Fitting a minibinder to the head-to-tail stopper

A tryptophan on one strand of the head-to-tail stopper marks the site for our 63-residue minibinder, whose two helices both reach its broad ring. Every structure and binding effect described here is computed, and none is measured.

Target sequence: MSLYEQSGVIIRPATTTDRYGNKKRDYGDAAERIPVEQLNVQPSGGSTEDTDDKQVTVTGWLLISAPGTTPDLRETDRIEVDGQVLEVTGKPVRWPSPYEMLHIEAQLKEVA

Starting binder: LTNEQYIENIMVLIHAYIGYKKYYNKRKAEGASKEEIEALRKALEELKRRIKKVLEGLIRKNQ

Here is the predicted structure of the unmutated complex.
């Protein structure tokens, strides 16, 4: 029985340095696209407790990989899940286990 | 989200909690440092908080 039924595509940017030394990331046609399976991606950053009684939602997402899977999701990647492109925020966390319960967790946000 | 999606998300978080709890207990038994054990304890607390938040979302949707 699997609780991790979502699939996604890691979008790994091509990285260049411009003439001023600034790093540029290209998530377009030059980006590497890496399919991954056995994911759960769920909302985690939405809030209805903005202090002025209106509903203002800040939406984030939590990605959890199935135990025994360790997708190589990196801090600078994006990931497409269910037709939505999300951006990784911070470093994904890896959880080692001697029973192959390794998995990753990552915080994601919408790409503006 | 549908009610089914909220429930599935809660189940995934519970599944993760069980795994983290087993790992925490294993590392305590192996004599891991106080710093590692405290970090694991905090991760478990955060996971419980997240489970509660998803459950509250489900309850609110059905009011």

Target W95 initially meets binder Y20 on the first helix and binder L40 and A43 on the second. The first helix also covers target L3, Y4, I64 and P67, a largely nonpolar patch, and polar N40 and Q42. Each candidate edits the parent sequence, meaning the best binder so far, and is compared with it.

We begin with E to M at position 8 and A to L at position 16, two first-helix sites without steady target contacts. With these edits, the complex is predicted to form more readily, and the candidate becomes the parent sequence. The binder shifts, placing M8 against target L3 and L16 against target I64. Both plausibly bury nonpolar surface, though their contributions cannot be separated.

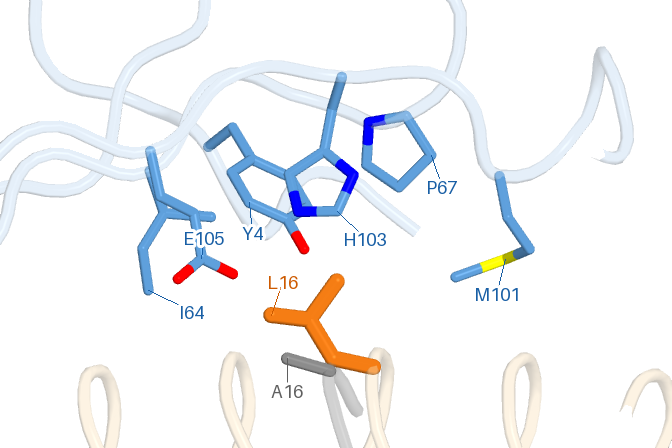
A to L at position 16 near target I64, P67 and H103, with the old side chain gray, the new one orange and target residues blue. Each close-up shows one of several predicted models, with close polar atoms joined by dashes; only those that persist from model to model count as bonds in the text.

Next come L to F at position 1 and V to E at position 12. The binder's loop residue L1 touches target P43, while its first-helix V12 nestles among target L3, Y4, N40 and I64. In prediction, this variant looks like a far worse binder. It has no reliable placement, possibly because burying a carboxylate in that mostly nonpolar patch is costly.

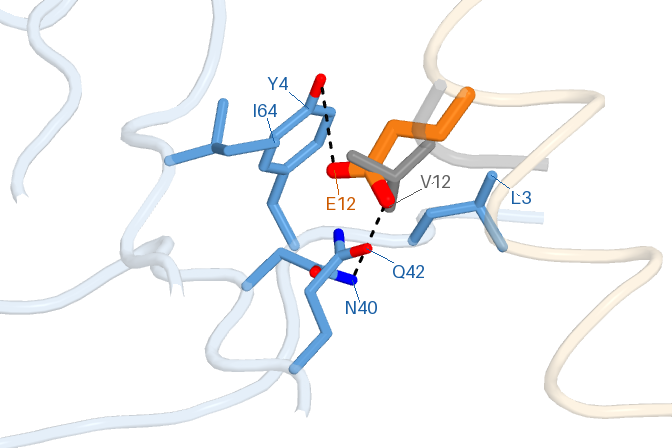
V to E at position 12, among target L3, Y4, N40 and I64.

Now try L to A at position 16 and R to W at position 50. Binder L16 touches target I64, while R50, on the second helix, currently has no steady partner. Predicted affinity turns out lower, and the binding geometry is uncertain. Losing leucine's nonpolar reach may matter, but the bulky tryptophan could also contribute.

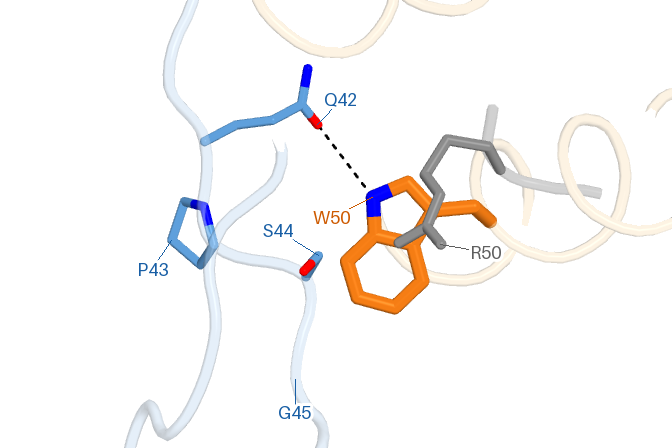
R to W at position 50, with target Q42, P43 and G45.

Consider N to L at position 9 alone. This first-helix asparagine hydrogen-bonds to target N40 and lies against target Q42, with a backbone hydrogen bond there too. Computed affinity decreases relative to the parent sequence. The binder moves, and L9 only grazes target Q42, L62 and I64. Leucine's side chain cannot hydrogen-bond, suggesting that this spot prefers a polar group.

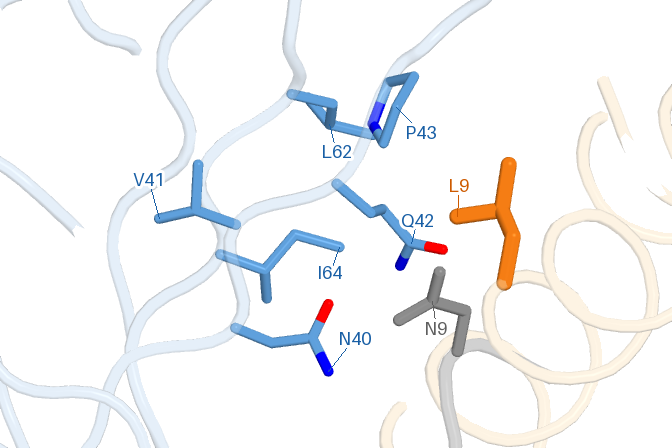
N to L at position 9, near target N40, Q42, L62 and I64.

Farther along that helix, we pair G to F at position 19 with Y to R at position 20. Binder G19 brushes target M101, and Y20 rests against target W95, M101 and H103. From what the model says, the pair likely has little effect on binding, so the parent sequence stays. In a shifted pose, F19 covers target P67 and M101, while R20 touches target W95 and forms a salt bridge with target E105. These gains may offset the lost tyrosine packing.

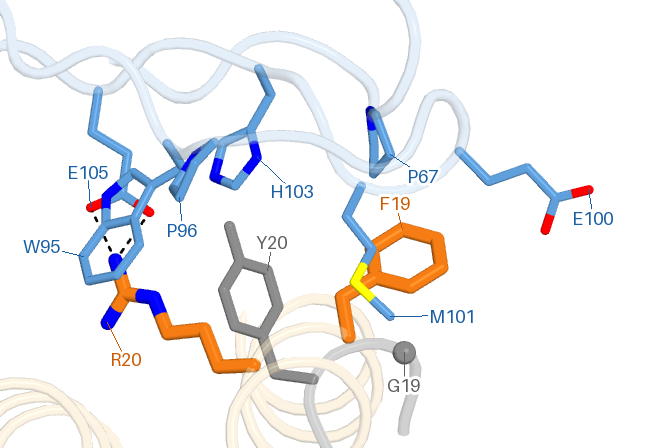
G to F at position 19 and Y to R at position 20, with target P67, W95, M101 and E105.

Another candidate combines N to V at position 9 with R to D at position 50. Binder N9 bonds to target N40 and Q42, whereas R50 lacks a regular contact. Against the target, this form is predicted to perform far worse. No dependable pose emerges. Valine's inability to make side-chain hydrogen bonds may be compounded by the charge reversal.

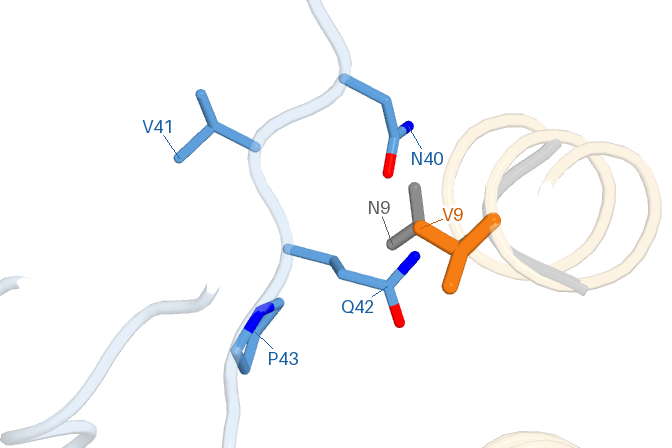
N to V at position 9, laid onto the earlier design's pose beside target N40 and Q42.

Take M to Y at position 11 and V to S at position 12. Both original residues touch target L3, and V12 also meets target Y4, N40 and I64. If the binder takes these edits, its complex is expected to form far less readily. Its position is unresolved, but small, polar serine would probably cover the patch poorly, and tyrosine might crowd it.

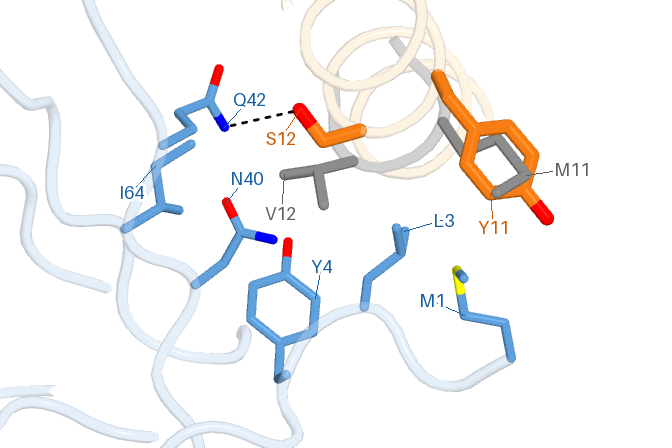
M to Y at position 11 and V to S at position 12, near target M1, L3, Y4 and I64.

We then combine V to H at position 12, in that same patch, with R to N at position 50, still without a steady partner. The modelled variant looks like a much poorer binder and cannot be placed with confidence. Histidine may be too large and polar for the space valine occupies, although the other edit clouds this reading.

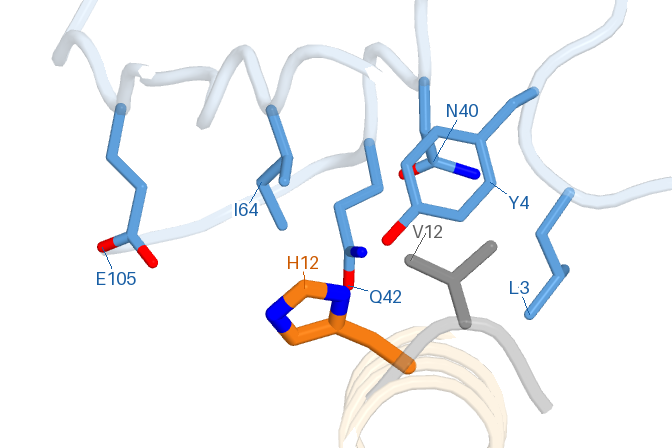
V to H at position 12, with target L3, Y4 and I64.

Now consider L to M at position 1, which touches target P43, and V to I at position 12, which faces target L3, Y4, N40 and I64. Computed affinity comes out lower, with no trustworthy contacts to explain it. Both edits preserve nonpolar character, so shape may matter at one site or both.

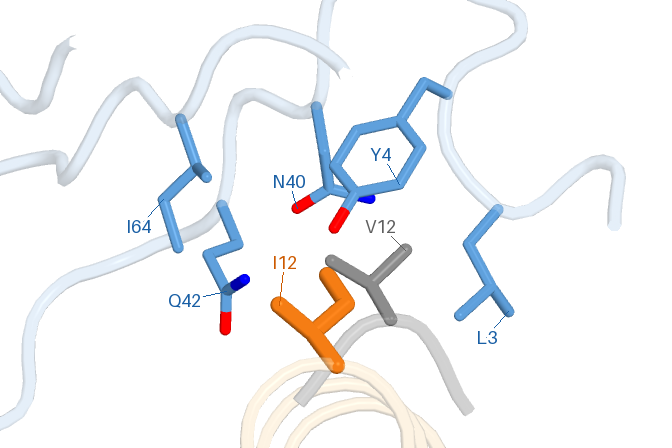
V to I at position 12, beside target L3, Y4, N40 and I64.

The next pair is N to R at position 9 and I to L at position 10. Binder N9 bonds to target N40 and Q42, while its neighbor makes no lasting contact. Predicted affinity roughly matches that of the parent sequence, which is retained. The binder shifts, and R9 hydrogen-bonds to target Q42 and the backbone of target P43, while L10 stays unengaged. Another hydrogen-bond donor can apparently stand in for asparagine.

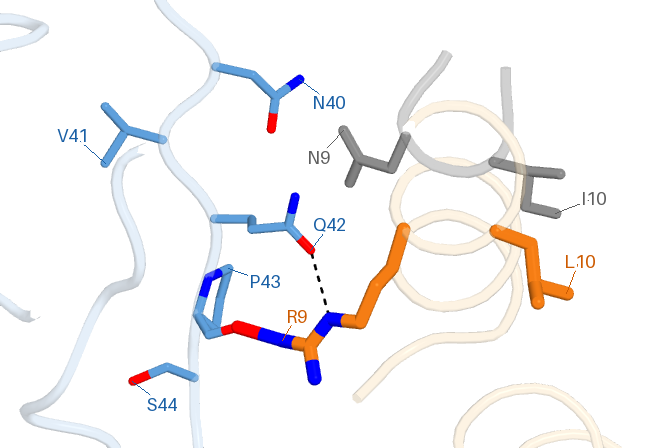
N to R at position 9 and I to L at position 10, near target N40, Q42 and P43.

Try N to F at position 9, the partner of target N40 and Q42, with A to L at position 43, where the second helix touches target W95. The model suggests that these edits diminish binding. Binder F9 lies against target Q42 and P43, and L43 still meets the tryptophan, but V12 loses target I64. Ring packing seemingly fails to replace the lost hydrogen bonds, though L43 may share the blame.

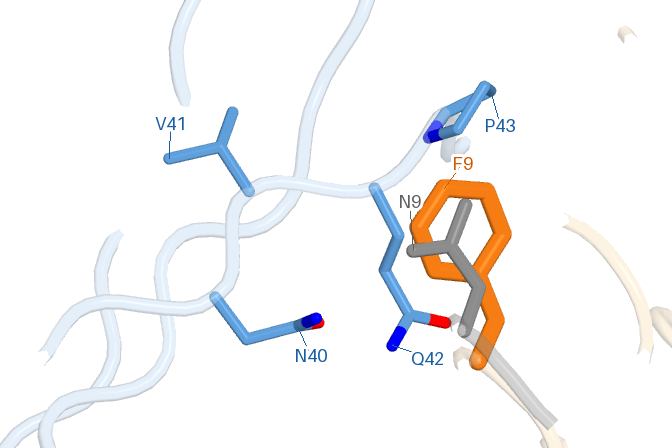
N to F at position 9, with target N40, Q42 and P43.

Next is G to V at position 19, where the glycine only skims target M101. Against the target, this form is predicted to perform better, and it becomes the parent sequence. Binder V19 settles against target P67. As the pose adjusts, binder Y20 gains target P96 and L102, and N9 trades its hydrogen bond to target N40 for one to Q42. Valine probably fills space that glycine leaves empty.

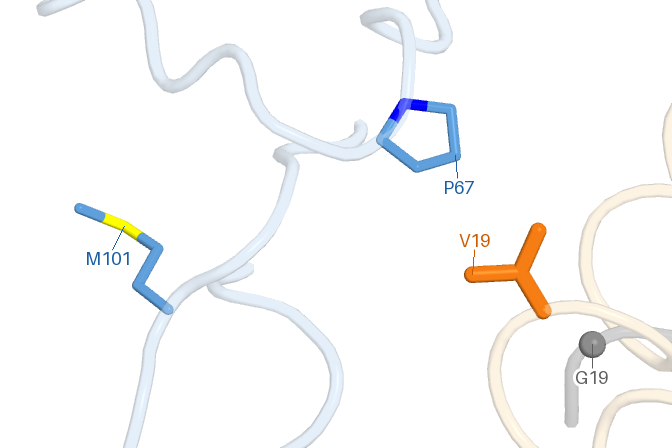
G to V at position 19, near target P67 and M101.

We now make M to K at position 11 and E to V at position 36. Binder M11 currently touches target M1, while second-helix E36 lies against target Y99, close to the negative charge of target E100. With both edits, the model expects the complex to form more readily, and both carry forward. K11 contacts target L3, V36 contacts target E100, and binder R27 gains a salt bridge to that glutamate. Relief of charge repulsion is a plausible cause, although neither edit is tested alone.

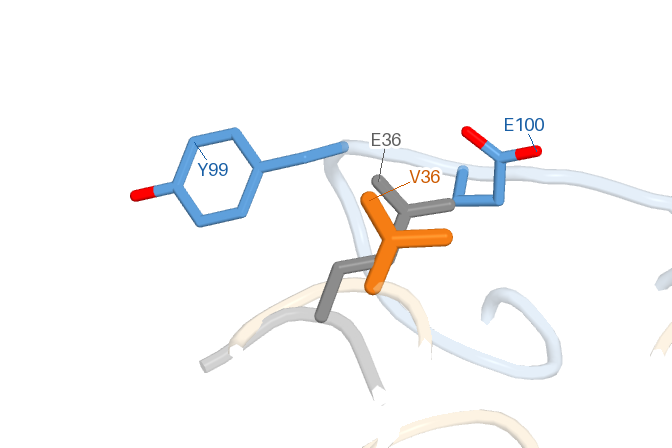
E to V at position 36, beside target Y99 and E100.

On the second helix, take A to H at position 43, facing target W95, and V to A at position 54, which has no steady contact. This variant looks like a better binder in the prediction and becomes the parent sequence. H43 spans target W95 and P96, although binder E46 and L47 lose touch with the tryptophan. Histidine's flat ring may suit these two rings, but an indirect effect of the unengaged A54 remains possible.

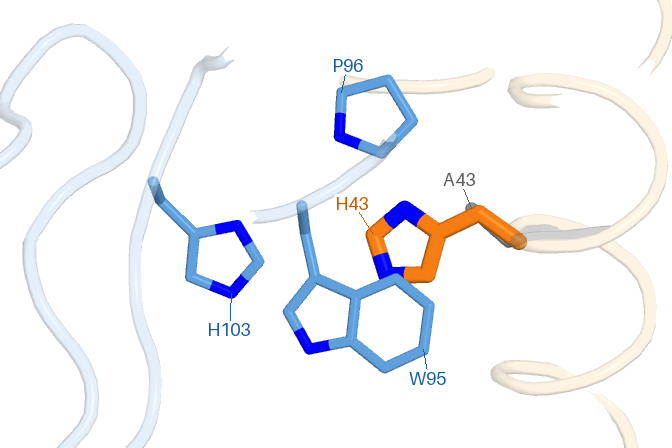
A to H at position 43, with target W95, P96 and H103.

Consider Y to K at position 20 and R to P at position 50. Binder Y20 now sits among target W95, P96, L102 and H103, hydrogen-bonding to W95 and H103, while R50 forms a salt bridge with target E105. Predicted affinity turns out far lower. The binder shifts, with K20 touching target W95 and M101 and taking over the salt bridge, while P50 has no lasting partner. Binder H15 also loses its packing against target L3 and Y4. Losing tyrosine's network may hurt, and proline probably distorts the helix.

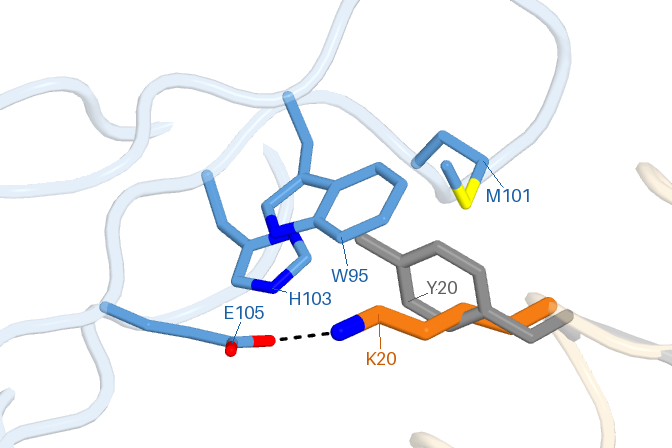
Y to K at position 20 near target W95, M101 and E105, with the old binder laid onto the new pose.

Another pairing is L to V at position 16, which touches target P67 and H103, and Y to W at position 20, seated around target W95 and H103. Computed affinity falls sharply relative to the parent sequence. In the altered pose, V16 meets target I64 and H103. W20 still touches target W95 and H103 and bonds to the latter, but the hydrogen bonds to their backbones vanish, as does binder R27's salt bridge. The missing tyrosine hydroxyl and valine's shorter reach could both contribute.

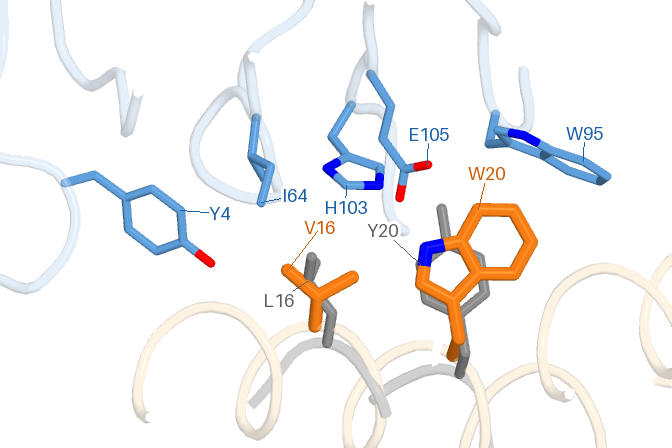
L to V at position 16 and Y to W at position 20 near target I64, W95 and H103, with the old binder laid onto the new pose.

Now take N to D at position 3 and A to E at position 39. Binder N3, on the first helix, has no regular partner, and A39, on the second, lightly brushes target P96 and S97. According to the model, binding likely weakens. E39 rests against target S97, which does not explain the decline. Added negative charge may be unwelcome at a site containing target E100.

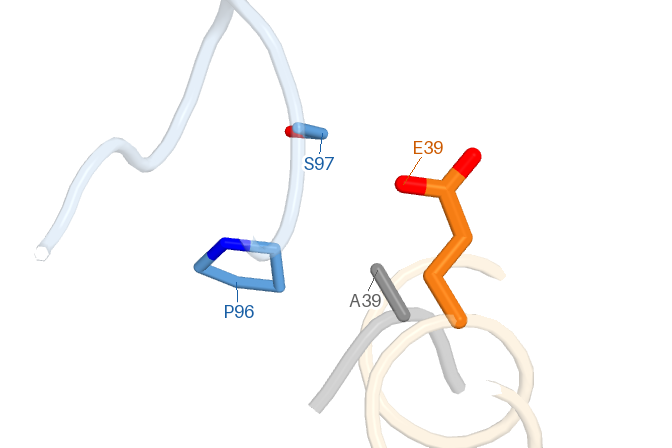
A to E at position 39, beside target P96 and S97.

Try R to M at position 27 and R to E at position 50. These binder arginines, one on each helix, form salt bridges with target E100 and E105, respectively. This form performs far worse than the parent sequence in the prediction, and no reliable arrangement appears. Neither replacement can keep its bridge, and E50 may repel its former partner.

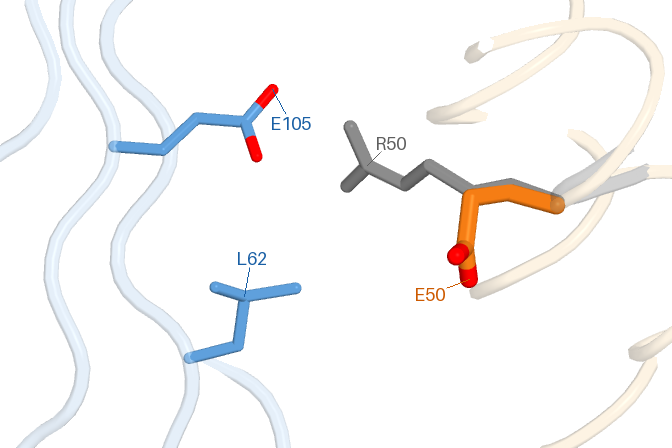
R to E at position 50, laid onto the earlier design's pose near target L62 and E105.

The best design overall carries M8, K11, L16, V19, V36, H43 and A54. It is predicted to bind far better than the start, with a confidently modelled interface.

Final binder: LTNEQYIMNIKVLIHLYIVYKKYYNKRKAEGASKEVIEALRKHLEELKRRIKKALEGLIRKNQ

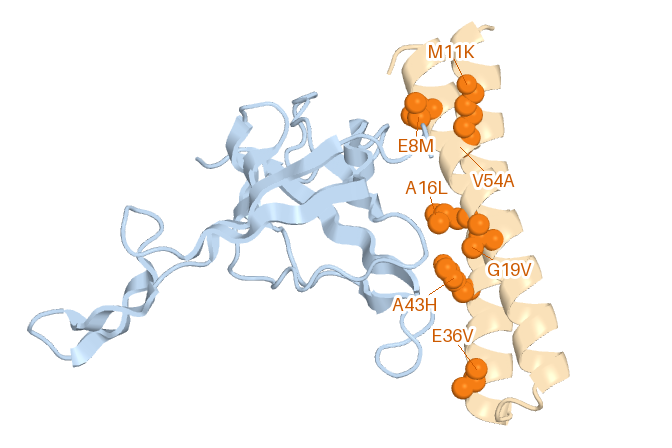
The whole final complex, with the target pale blue, the binder pale orange and side chains that differ from the start as orange spheres.

Against this target, the predictions favor a nonpolar stripe on the binder's first helix: compact V12 against target L3, Y4 and I64, then L16 and V19 against target P67. Binder H15 adds packing and a hydrogen bond to target Y4. Position 9 suits a hydrogen-bond donor for target Q42, and tyrosine at position 20 supplies both packing and hydrogen bonds around target W95 and H103, with binder H43 covering target W95 and P96. The acidic target residues E100 and E105 appear to favor binder arginines at positions 27 and 50, and an uncharged residue at 36.

The predictions argue against nonpolar side chains at binder position 9, polar or larger ones at 12, shorter ones at 16, acids at 36, 39 or 50, and proline within the second helix. Most of these cautions rest on paired edits, so treat them as tendencies.